The target is a pectinesterase inhibitor domain-containing protein from Rhododendron.

Target sequence: MVYSFKIYSSLLVSLVPWFLFISLSDARPNRKPTTTLINQICSQAQNSSLCLQVLESDPRSARADLRGLGKISIDIARKDAKQTSNLIASLLKEATNSSLKGQYDVCAELYGGAIDDLNGAGQILNKKVLSPFDISTVRIKASAAFDGPVTCEDGFDEGPANEPSKLKEANKKFKDLCHIVLVIGASLKSG

Starting minibinder: SSIFDAIFDELLTSDNPEFREEVKLLRPYFRERLAKSDGSPRSRRALRKQLDYAIERLIPIFL

Computed backbone of the complex, before any changes:
């Protein structure tokens, strides 16, 4: 089973413009008002209205720079992931067959991994100086956290049971929150 | 070696040094995830999908 470049080519189209734009629009050192910074971040988020809602309503955002908004977005996403983990635990208690339990077990593992990733990314953003290695690590962790809910949902597409509507809603919200973290991570500069 | 090790060995043959450096960061991340996995076929398929997503993000940046 040799890993082939062609296996991934059909999945690339939706991601290319987004990554190239973020890479080319390097964060500019300036004294932008925090509201301008939030608008720039949220214009790139998959769910811009949720992005504005969570960042503008958080009192910590009033004096935050880009790294501060990163920490705030991570904290919001981590809190949401814990609520979804609790939901998954409840669904496990109610599961009626072994196939459904197996799907919930995988989702529980993915959310545990996402929480660990967000914790690790947050700890890196607490450092006084960020190296290029630190920024790459934050981006890897944000991407992995974002993939957690996507991968959880993919498991239901392969089985006979439908995803419960409460879990579907929770997966969508967490994915959209992780995307905010991803957008901020892409804008970070070493220093 | 595992299928994950075989995939990473292949990715590290790339001519692009920046791509290779990103792959070197991904390898220990997935090694840790595999160590924490329950080892079930479902868990391994989910981790494989996450690896596929991670690679999908790197290709348009570097290749």
């Amino acid at each position: 089973m040799v890993y082939s470049f062609k296996i991934y080519s059909s999945l690339l189209v939706s991601l290319v413009p987004w990554f190239l734009f973020i890479s080319l629009s390097d964060a500019r050192p300036n004294r932008k008002p925090t509201t301008t910074l939030i608008n720039q971040i949220c214009s790139q988020a998959q769910n811009s209205s949720l992005c504005l809602q969570v960042l503008e309503s958080d009192p910590r955002s009033a004096r935050a720079d880009l790294r501060g908004l990163g920490k705030i977005s991570i904290d919001i996403a981590r809190k949401d992931a814990k609520q979804t983990s609790n939901l998954i635990a409840s669904l496990l208690k109610e599961a009626t067959n072994s196939s459904l339990k197996g799907q919930y077990d995988v989702c529980a593992e993915l959310y545990g991994g996402a929480i660990d990733d967000l914790n690790g990314a947050g700890q890196i953003l607490n450092k006084k100086v960020l190296s290029p290695f630190d920024i790459s690590t934050v981006r890897i962790k944000a991407s992995a956290a974002f993939d957690g809910p996507v991968t959880c949902e993919d498991g239901f597409d392969e089985g006979p049971a439908n995803e419960p509507s409460k879990l579907k809603e929770a997966n969508k919200k967490f994915k959209d929150l992780c995307h905010i973290v991803l957008v901020i991570g892409a804008s970070l500069k070493s220093g | 070696s595992s299928i994950f090790d075989a995939i990473f060995d292949e990715l590290l043959t790339s001519d692009n040094p920046e791509f290779r450096e990103e792959v070197k960061l991904l390898r220990p991340y997935f090694r840790e995830r595999l160590a924490k996995s329950d080892g079930s076929p479902r868990s391994r398929r989910a981790l494989r999908k996450q690896l596929d997503y991670a690679i999908e993000r790197l290709i348009p940046i570097f290749l």

Every structure and outcome here is computed, so the verdicts reflect predicted interfaces rather than measured binding.

What happens when binder helices 2 and 3 take p.Glu22Arg and p.Tyr53Lys?

Result: A large predicted loss, with no reliable bound arrangement. Originally, Glu22 hydrogen-bonds to target Ser136, while Tyr53 lies against target Asp147 and Val150 and hydrogen-bonds to Asp154. Losing either anchor could matter, but the paired swaps cannot be judged separately. The starting design remains the template, the best so far.

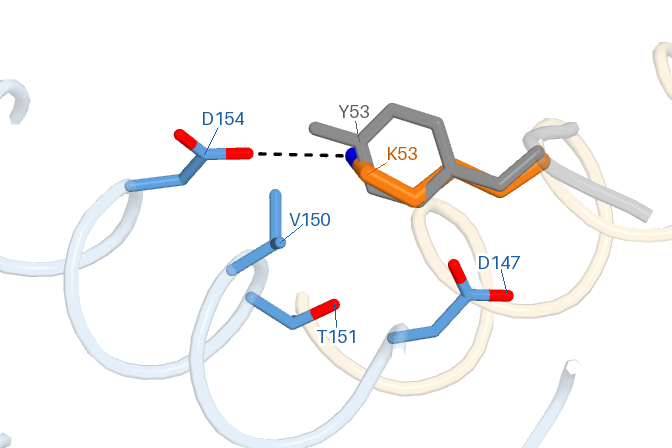
The p.Tyr53Lys swap near target Asp147, Val150, Thr151 and Asp154, with the old side chain gray, the new one orange and target residues blue. These views use one predicted model apiece and draw its polar contacts as dashes; the description keeps to bonds found in a majority of the models.

How do p.Leu11Ile in helix 1 and p.Arg48Tyr in helix 3 fare?

Result: The variant ranks lower and is dropped. Neither position touches the target consistently, before or after. Elsewhere, binder Arg57 gains contact with target Phe146, but Lys36 loses its salt bridge to target Asp116 and Ala46 leaves target Leu110. Any effect is presumably indirect.

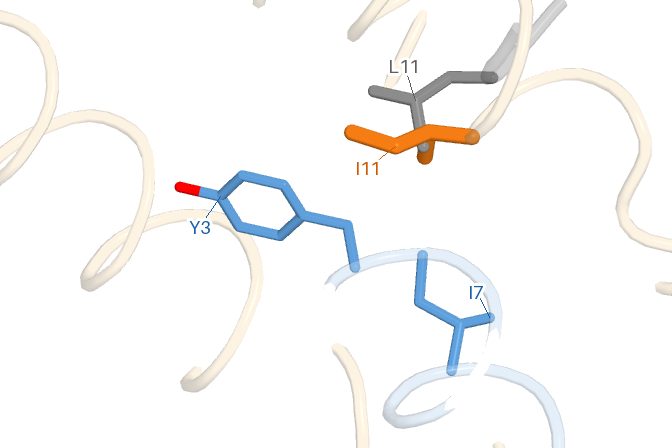
The p.Leu11Ile swap, with target Tyr3 and Ile7.

What about p.Tyr29Phe in helix 2 with p.Leu47Tyr in helix 3?

Result: The ranking is essentially unchanged, and the template stays. Without the hydroxyl, Phe29 cannot hydrogen-bond to target Asp117, but it still rests on Asp117 and Ala144 and adds Ile140. Position 47 only grazes the target either way. Binder Arg33 gains a salt bridge to Asp117, perhaps compensating, while Leu25 loses touch with Ile140.

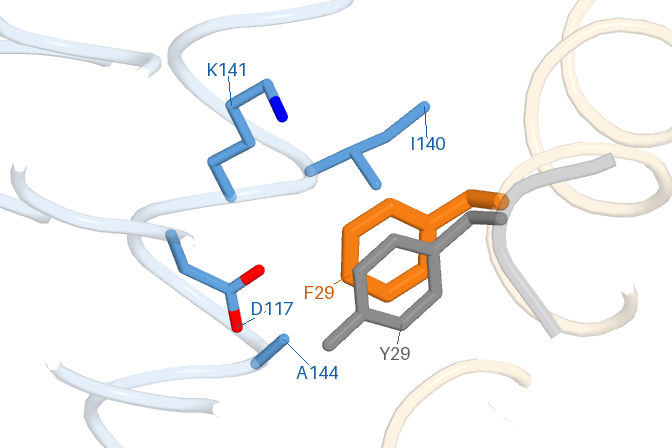
The p.Tyr29Phe swap, with target Asp117, Ile140, Lys141 and Ala144.

Does p.Arg33Leu, alone in helix 2, make a difference?

Result: This is a far poorer predicted binder, and it is discarded. Arg33 merely brushes target Leu110 in the template, yet with leucine no dependable complex emerges. That faint contact does not explain the loss, though a positive charge near target Asp117 may matter.

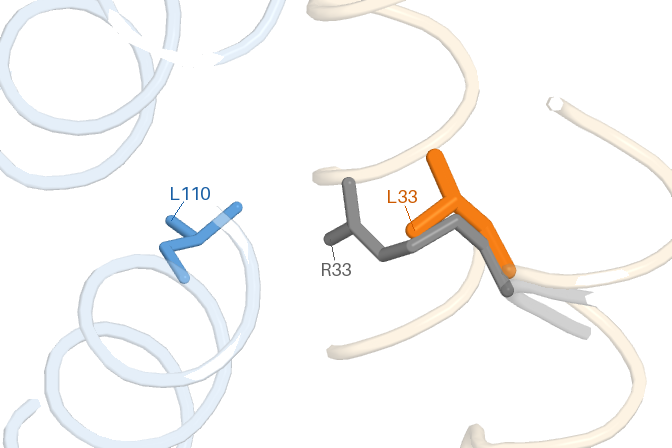
The p.Arg33Leu swap beside target Leu110.

Where do p.Leu26Met in helix 2 and p.Gln50Glu in helix 3 take the design?

Result: It ranks much lower, without a convincing placement on the target. In the template, which is kept, Leu26 rests on target Ile140, while Gln50 contacts target Leu110 and Thr151 and hydrogen-bonds to the Ala144 backbone. Glutamate would lose the amide donor and put negative charge near target Asp147, although methionine may share the blame.

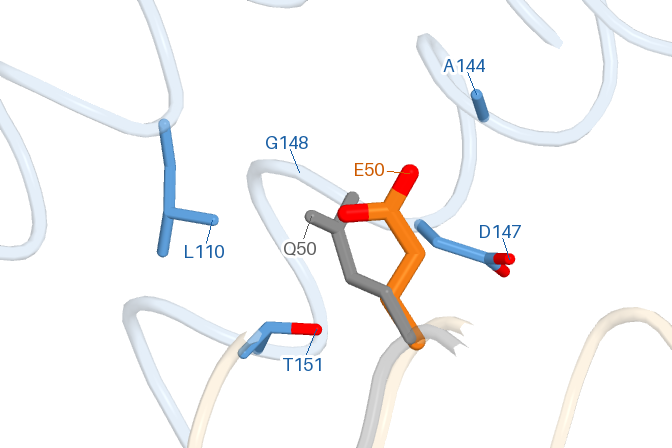
The p.Gln50Glu variant laid onto the earlier pose, with target Leu110, Ala144, Asp147, Gly148 and Thr151.

What does p.Ala54Ile do in helix 3?

Result: A predicted gain, making this the new template. Ala54 scarcely reaches target Asp147, whereas Ile54 sits against target Ala144, probably filling space over that small nonpolar residue. Binder Arg57 shifts its packing from target Ser143 to Phe146, and the contacts of Ala46 with target Leu110 and Gln50 with target Thr151 lapse.

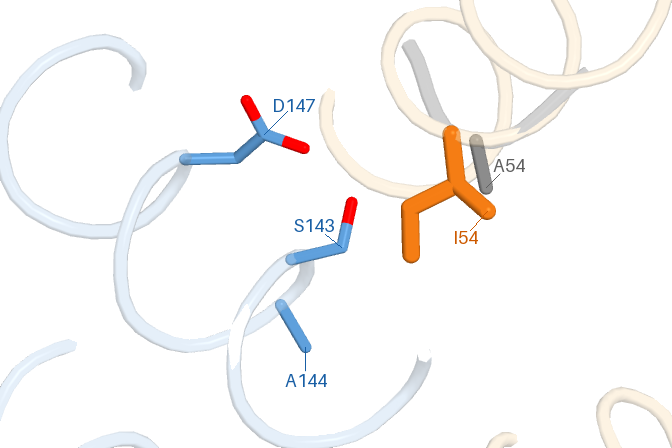
The p.Ala54Ile swap, with target Ser143, Ala144 and Asp147.

How does helix 2 respond to p.Glu22Gln?

Result: The design ranks about level, so Glu22 stays. Both side chains hydrogen-bond to target Ser136, suggesting that this bond needs a polar partner but no charge. Binder Ile55 loses contact with target Tyr3 at no evident cost.

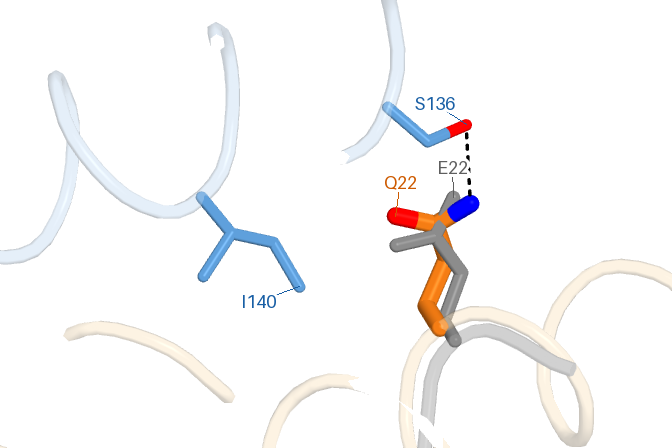
The p.Glu22Gln swap, with target Ser136 and Ile140.

What follows from p.Arg42Glu in helix 3?

Result: A poorer predicted binder, which is set aside. Arg42 stretches across target Gly102, Gln103 and Val106, while the shorter glutamate only skims Val106. Binder Arg45 also loses its salt bridge to target Glu158. Both reduced reach and added negative charge on an acidic face could contribute.

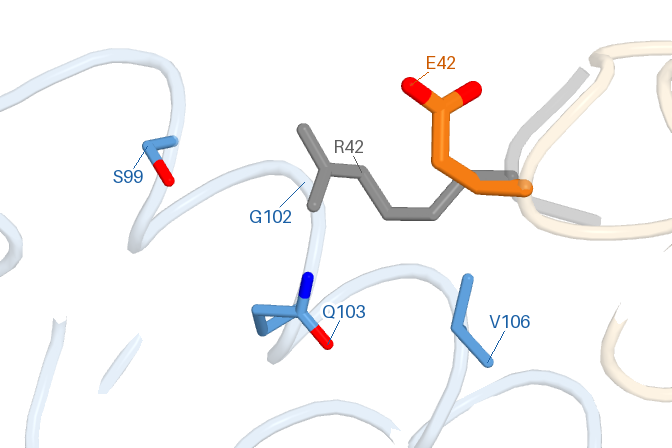
The p.Arg42Glu swap, with target Ser99, Gly102, Gln103 and Val106.

What if helix 3 takes p.Arg42Ser, p.Gln50Lys and p.Tyr53Asn together?

Result: The ranking falls steeply, and the template stands. No trustworthy complex is predicted. The swaps put at risk Arg42's cover of target Val106, Gln50's bond to the target Ala144 backbone and Tyr53's hold on target Asp147, Val150 and Asp154. Serine and asparagine may be too short, but no one swap is isolated.

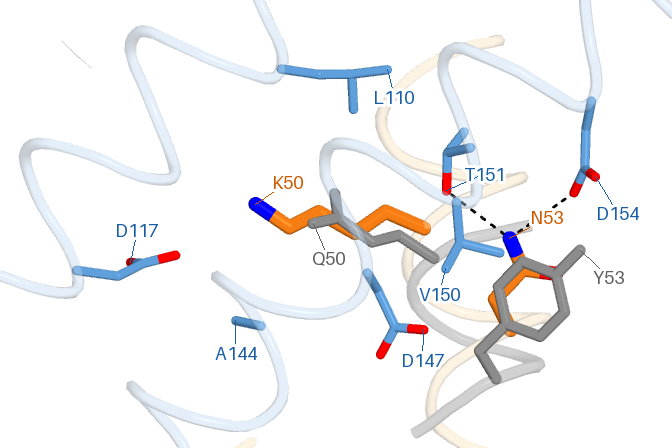
The p.Gln50Lys and p.Tyr53Asn swaps, with target Leu110, Asp117, Ala144, Asp147, Val150, Thr151 and Asp154.

How do p.Leu58Val and p.Phe62Tyr, late in helix 3, affect things?

Result: A predicted loss, so neither is kept. Neither position has a lasting target contact in either design. Binder Tyr29 gains target Ile140, but Glu22, Arg42 and Ile55 lose target Ser136, Gln103 and Tyr3, respectively. Altered packing within the binder is one possible cause.

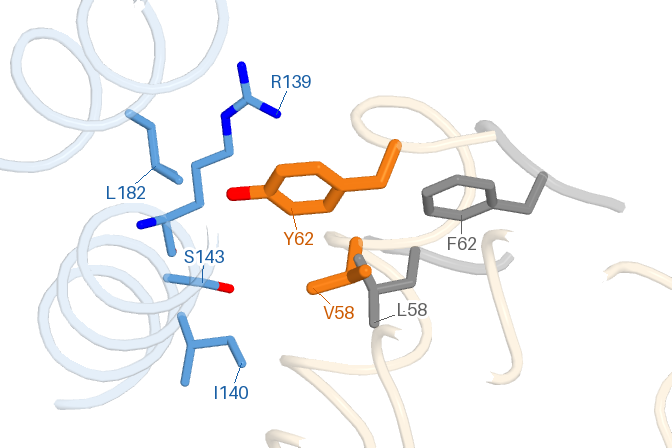
The p.Phe62Tyr and p.Leu58Val swaps, with the old binder laid onto the new pose near target Arg139, Ile140, Ser143 and Leu182.

What comes of pairing p.Gln50Phe with p.Tyr53Arg in helix 3?

Result: This better predicted binder becomes the template. Phe50 trades glutamine's backbone hydrogen bond for packing on target Ala144 and Asp147. Arg53 keeps tyrosine's contacts with target Asp147 and Val150, hydrogen-bonds to Thr151 and forms a salt bridge with Asp154. Binder Glu22 and Tyr29 also settle onto target Ile140, though Arg45 loses its bridge to target Glu158.

The swaps share the credit. Since lysine at 53 appears in a much poorer variant, positive charge alone may not suffice.

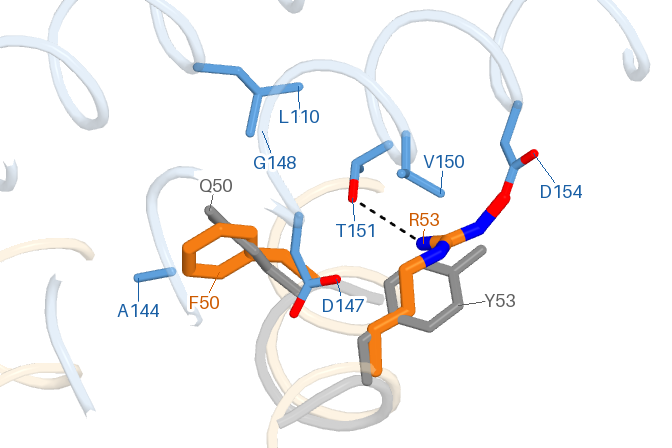
The p.Tyr53Arg and p.Gln50Phe swaps, with target Leu110, Ala144, Asp147, Gly148, Val150, Thr151 and Asp154.

And what of p.Leu25Ile, p.Tyr29Val and p.Lys36Arg, all in helix 2?

Result: The design ranks higher, and all three enter the template. Ile25 adds target Thr137 to leucine's contacts with Phe133, Ser136 and Ile140. Val29 keeps Ile140 but gives up target Asp117 and Ala144. Arg36 retains the salt bridge to target Asp116, lies over Gly112 and Gly113, and hydrogen-bonds to the Gly112 backbone.

Binder Arg33 now bonds to the backbones of target Gly113 and Ala144, perhaps using room the tyrosine vacates. These gains apparently outweigh binder Glu32 nearing the like-charged Asp117 and Ser37 losing its bond to target Glu109.

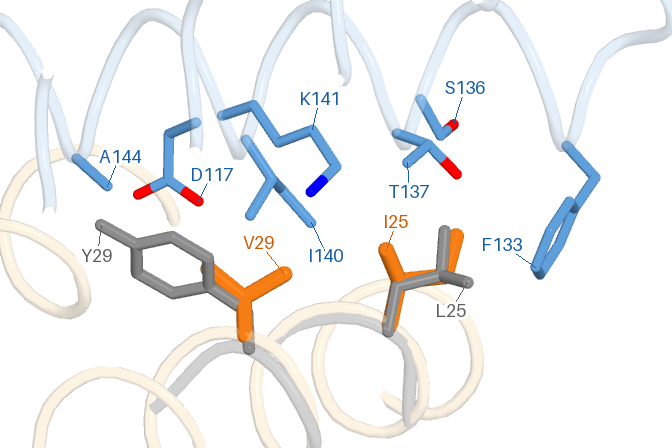
The p.Leu25Ile and p.Tyr29Val swaps, with the old binder laid onto the new pose near target Asp117, Phe133, Ser136, Thr137, Ile140, Lys141 and Ala144.

What is the effect of p.Arg33His in helix 2?

Result: The variant ranks lower, so arginine stays. His33 touches target Gly113 and hydrogen-bonds to Asp117, but lacks arginine's salt bridge to Asp117 and its backbone bonds to Gly113 and Ala144. Together with the leucine trial, this suggests the site favors a long, positively charged donor.

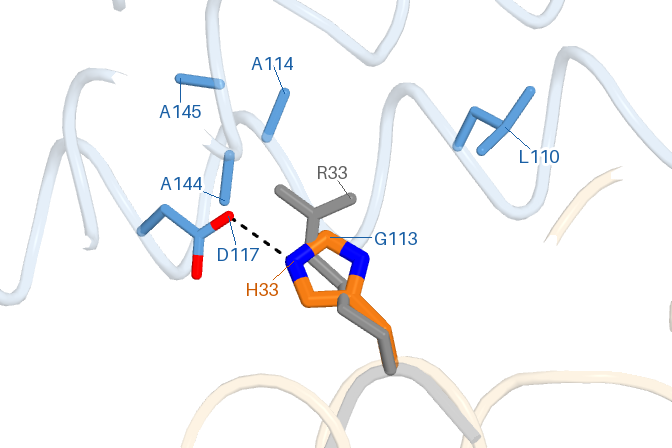
The p.Arg33His swap, with target Leu110, Gly113, Ala114, Asp117, Ala144 and Ala145.

What happens when p.Arg33His comes with p.Arg42Pro and p.Lys49Arg in helix 3?

Result: A large predicted loss leaves the template in place. No credible bound structure appears. Histidine alone costs less, so the added swaps probably contribute. Proline removes Arg42's reach over target Gly102, Gln103 and Val106 and may distort the helix, whereas arginine could in principle preserve Lys49's salt bridge to target Glu158.

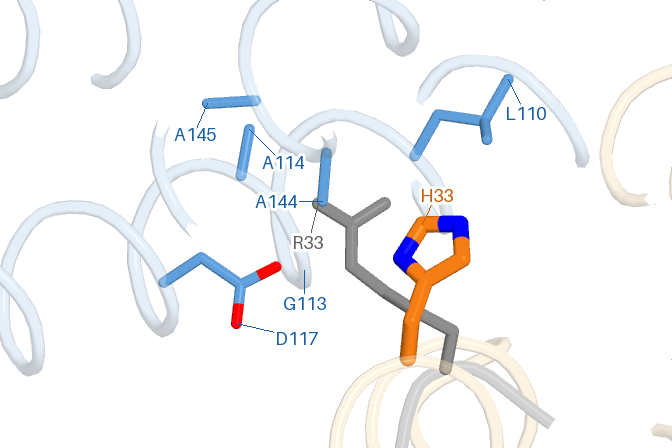
The p.Arg33His swap in this variant, laid onto the earlier pose, with target Leu110, Gly113, Ala114, Asp117, Ala144 and Ala145.

How does the loop between helices 2 and 3 take p.Ser37Tyr?

Result: It yields a much poorer predicted binder, which is dropped. Ser37 makes only glancing contact with target Glu109, and the tyrosine variant cannot be placed with confidence. The ring might crowd the interface or disturb the turn, but the contacts do not settle this.

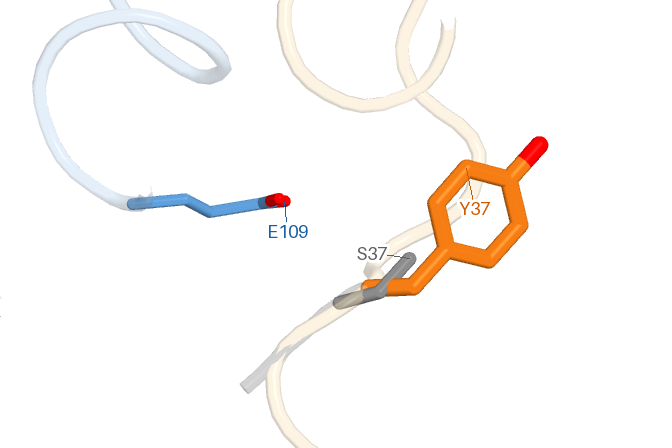
The p.Ser37Tyr variant laid onto the earlier pose, beside target Glu109.

What does p.Asp38Ser do in the same loop?

Result: There is no clear predicted change, and Asp38 stays. Serine replaces a like-charge encounter with target Glu109 by hydrogen bonds from its side chain and backbone. The chemistry looks more favorable, yet the ranking does not follow.

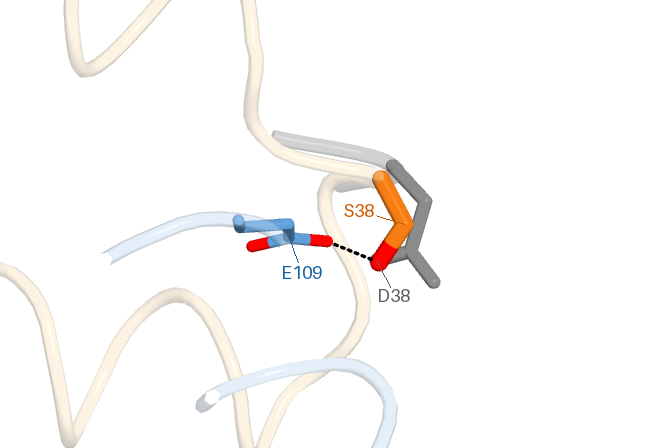
The p.Asp38Ser swap beside target Glu109.

The best design carries p.Leu25Ile, p.Tyr29Val, p.Lys36Arg, p.Gln50Phe, p.Tyr53Arg and p.Ala54Ile. It ranks far higher than the start, with a confidently predicted interface.

Final sequence: SSIFDAIFDELLTSDNPEFREEVKILRPVFRERLARSDGSPRSRRALRKFLDRIIERLIPIFL

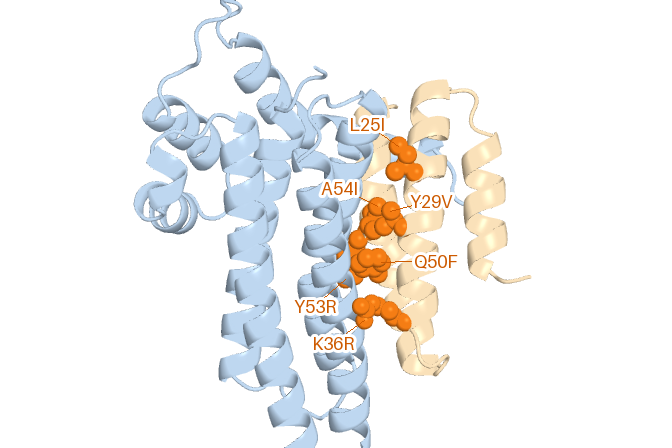
The final complex, with the target pale blue, the binder pale orange and side chains that differ from the start as orange spheres.

So what does this target want? The predictions favor nonpolar packing flanked by long, positive side chains. Binder Ile25, Leu26 and Val29 gather on target Ile140, while Phe50 and Ile54 cover target Ala144. Binder Arg33, Arg36, Lys49, Arg53 and Arg57 pair with target Asp117, Asp116, Glu158, Asp154 and Asp147, respectively. Position 42 suits a long side chain across target Val106, and position 22 accepts glutamate or glutamine opposite target Ser136.

The predictions argue against replacing Arg33 with leucine or histidine, putting glutamate at 42, or placing a bulky ring at 37. Charged residues at 50 are also suspect, though they appear only in combined swaps, and even positions with no steady target contact call for care.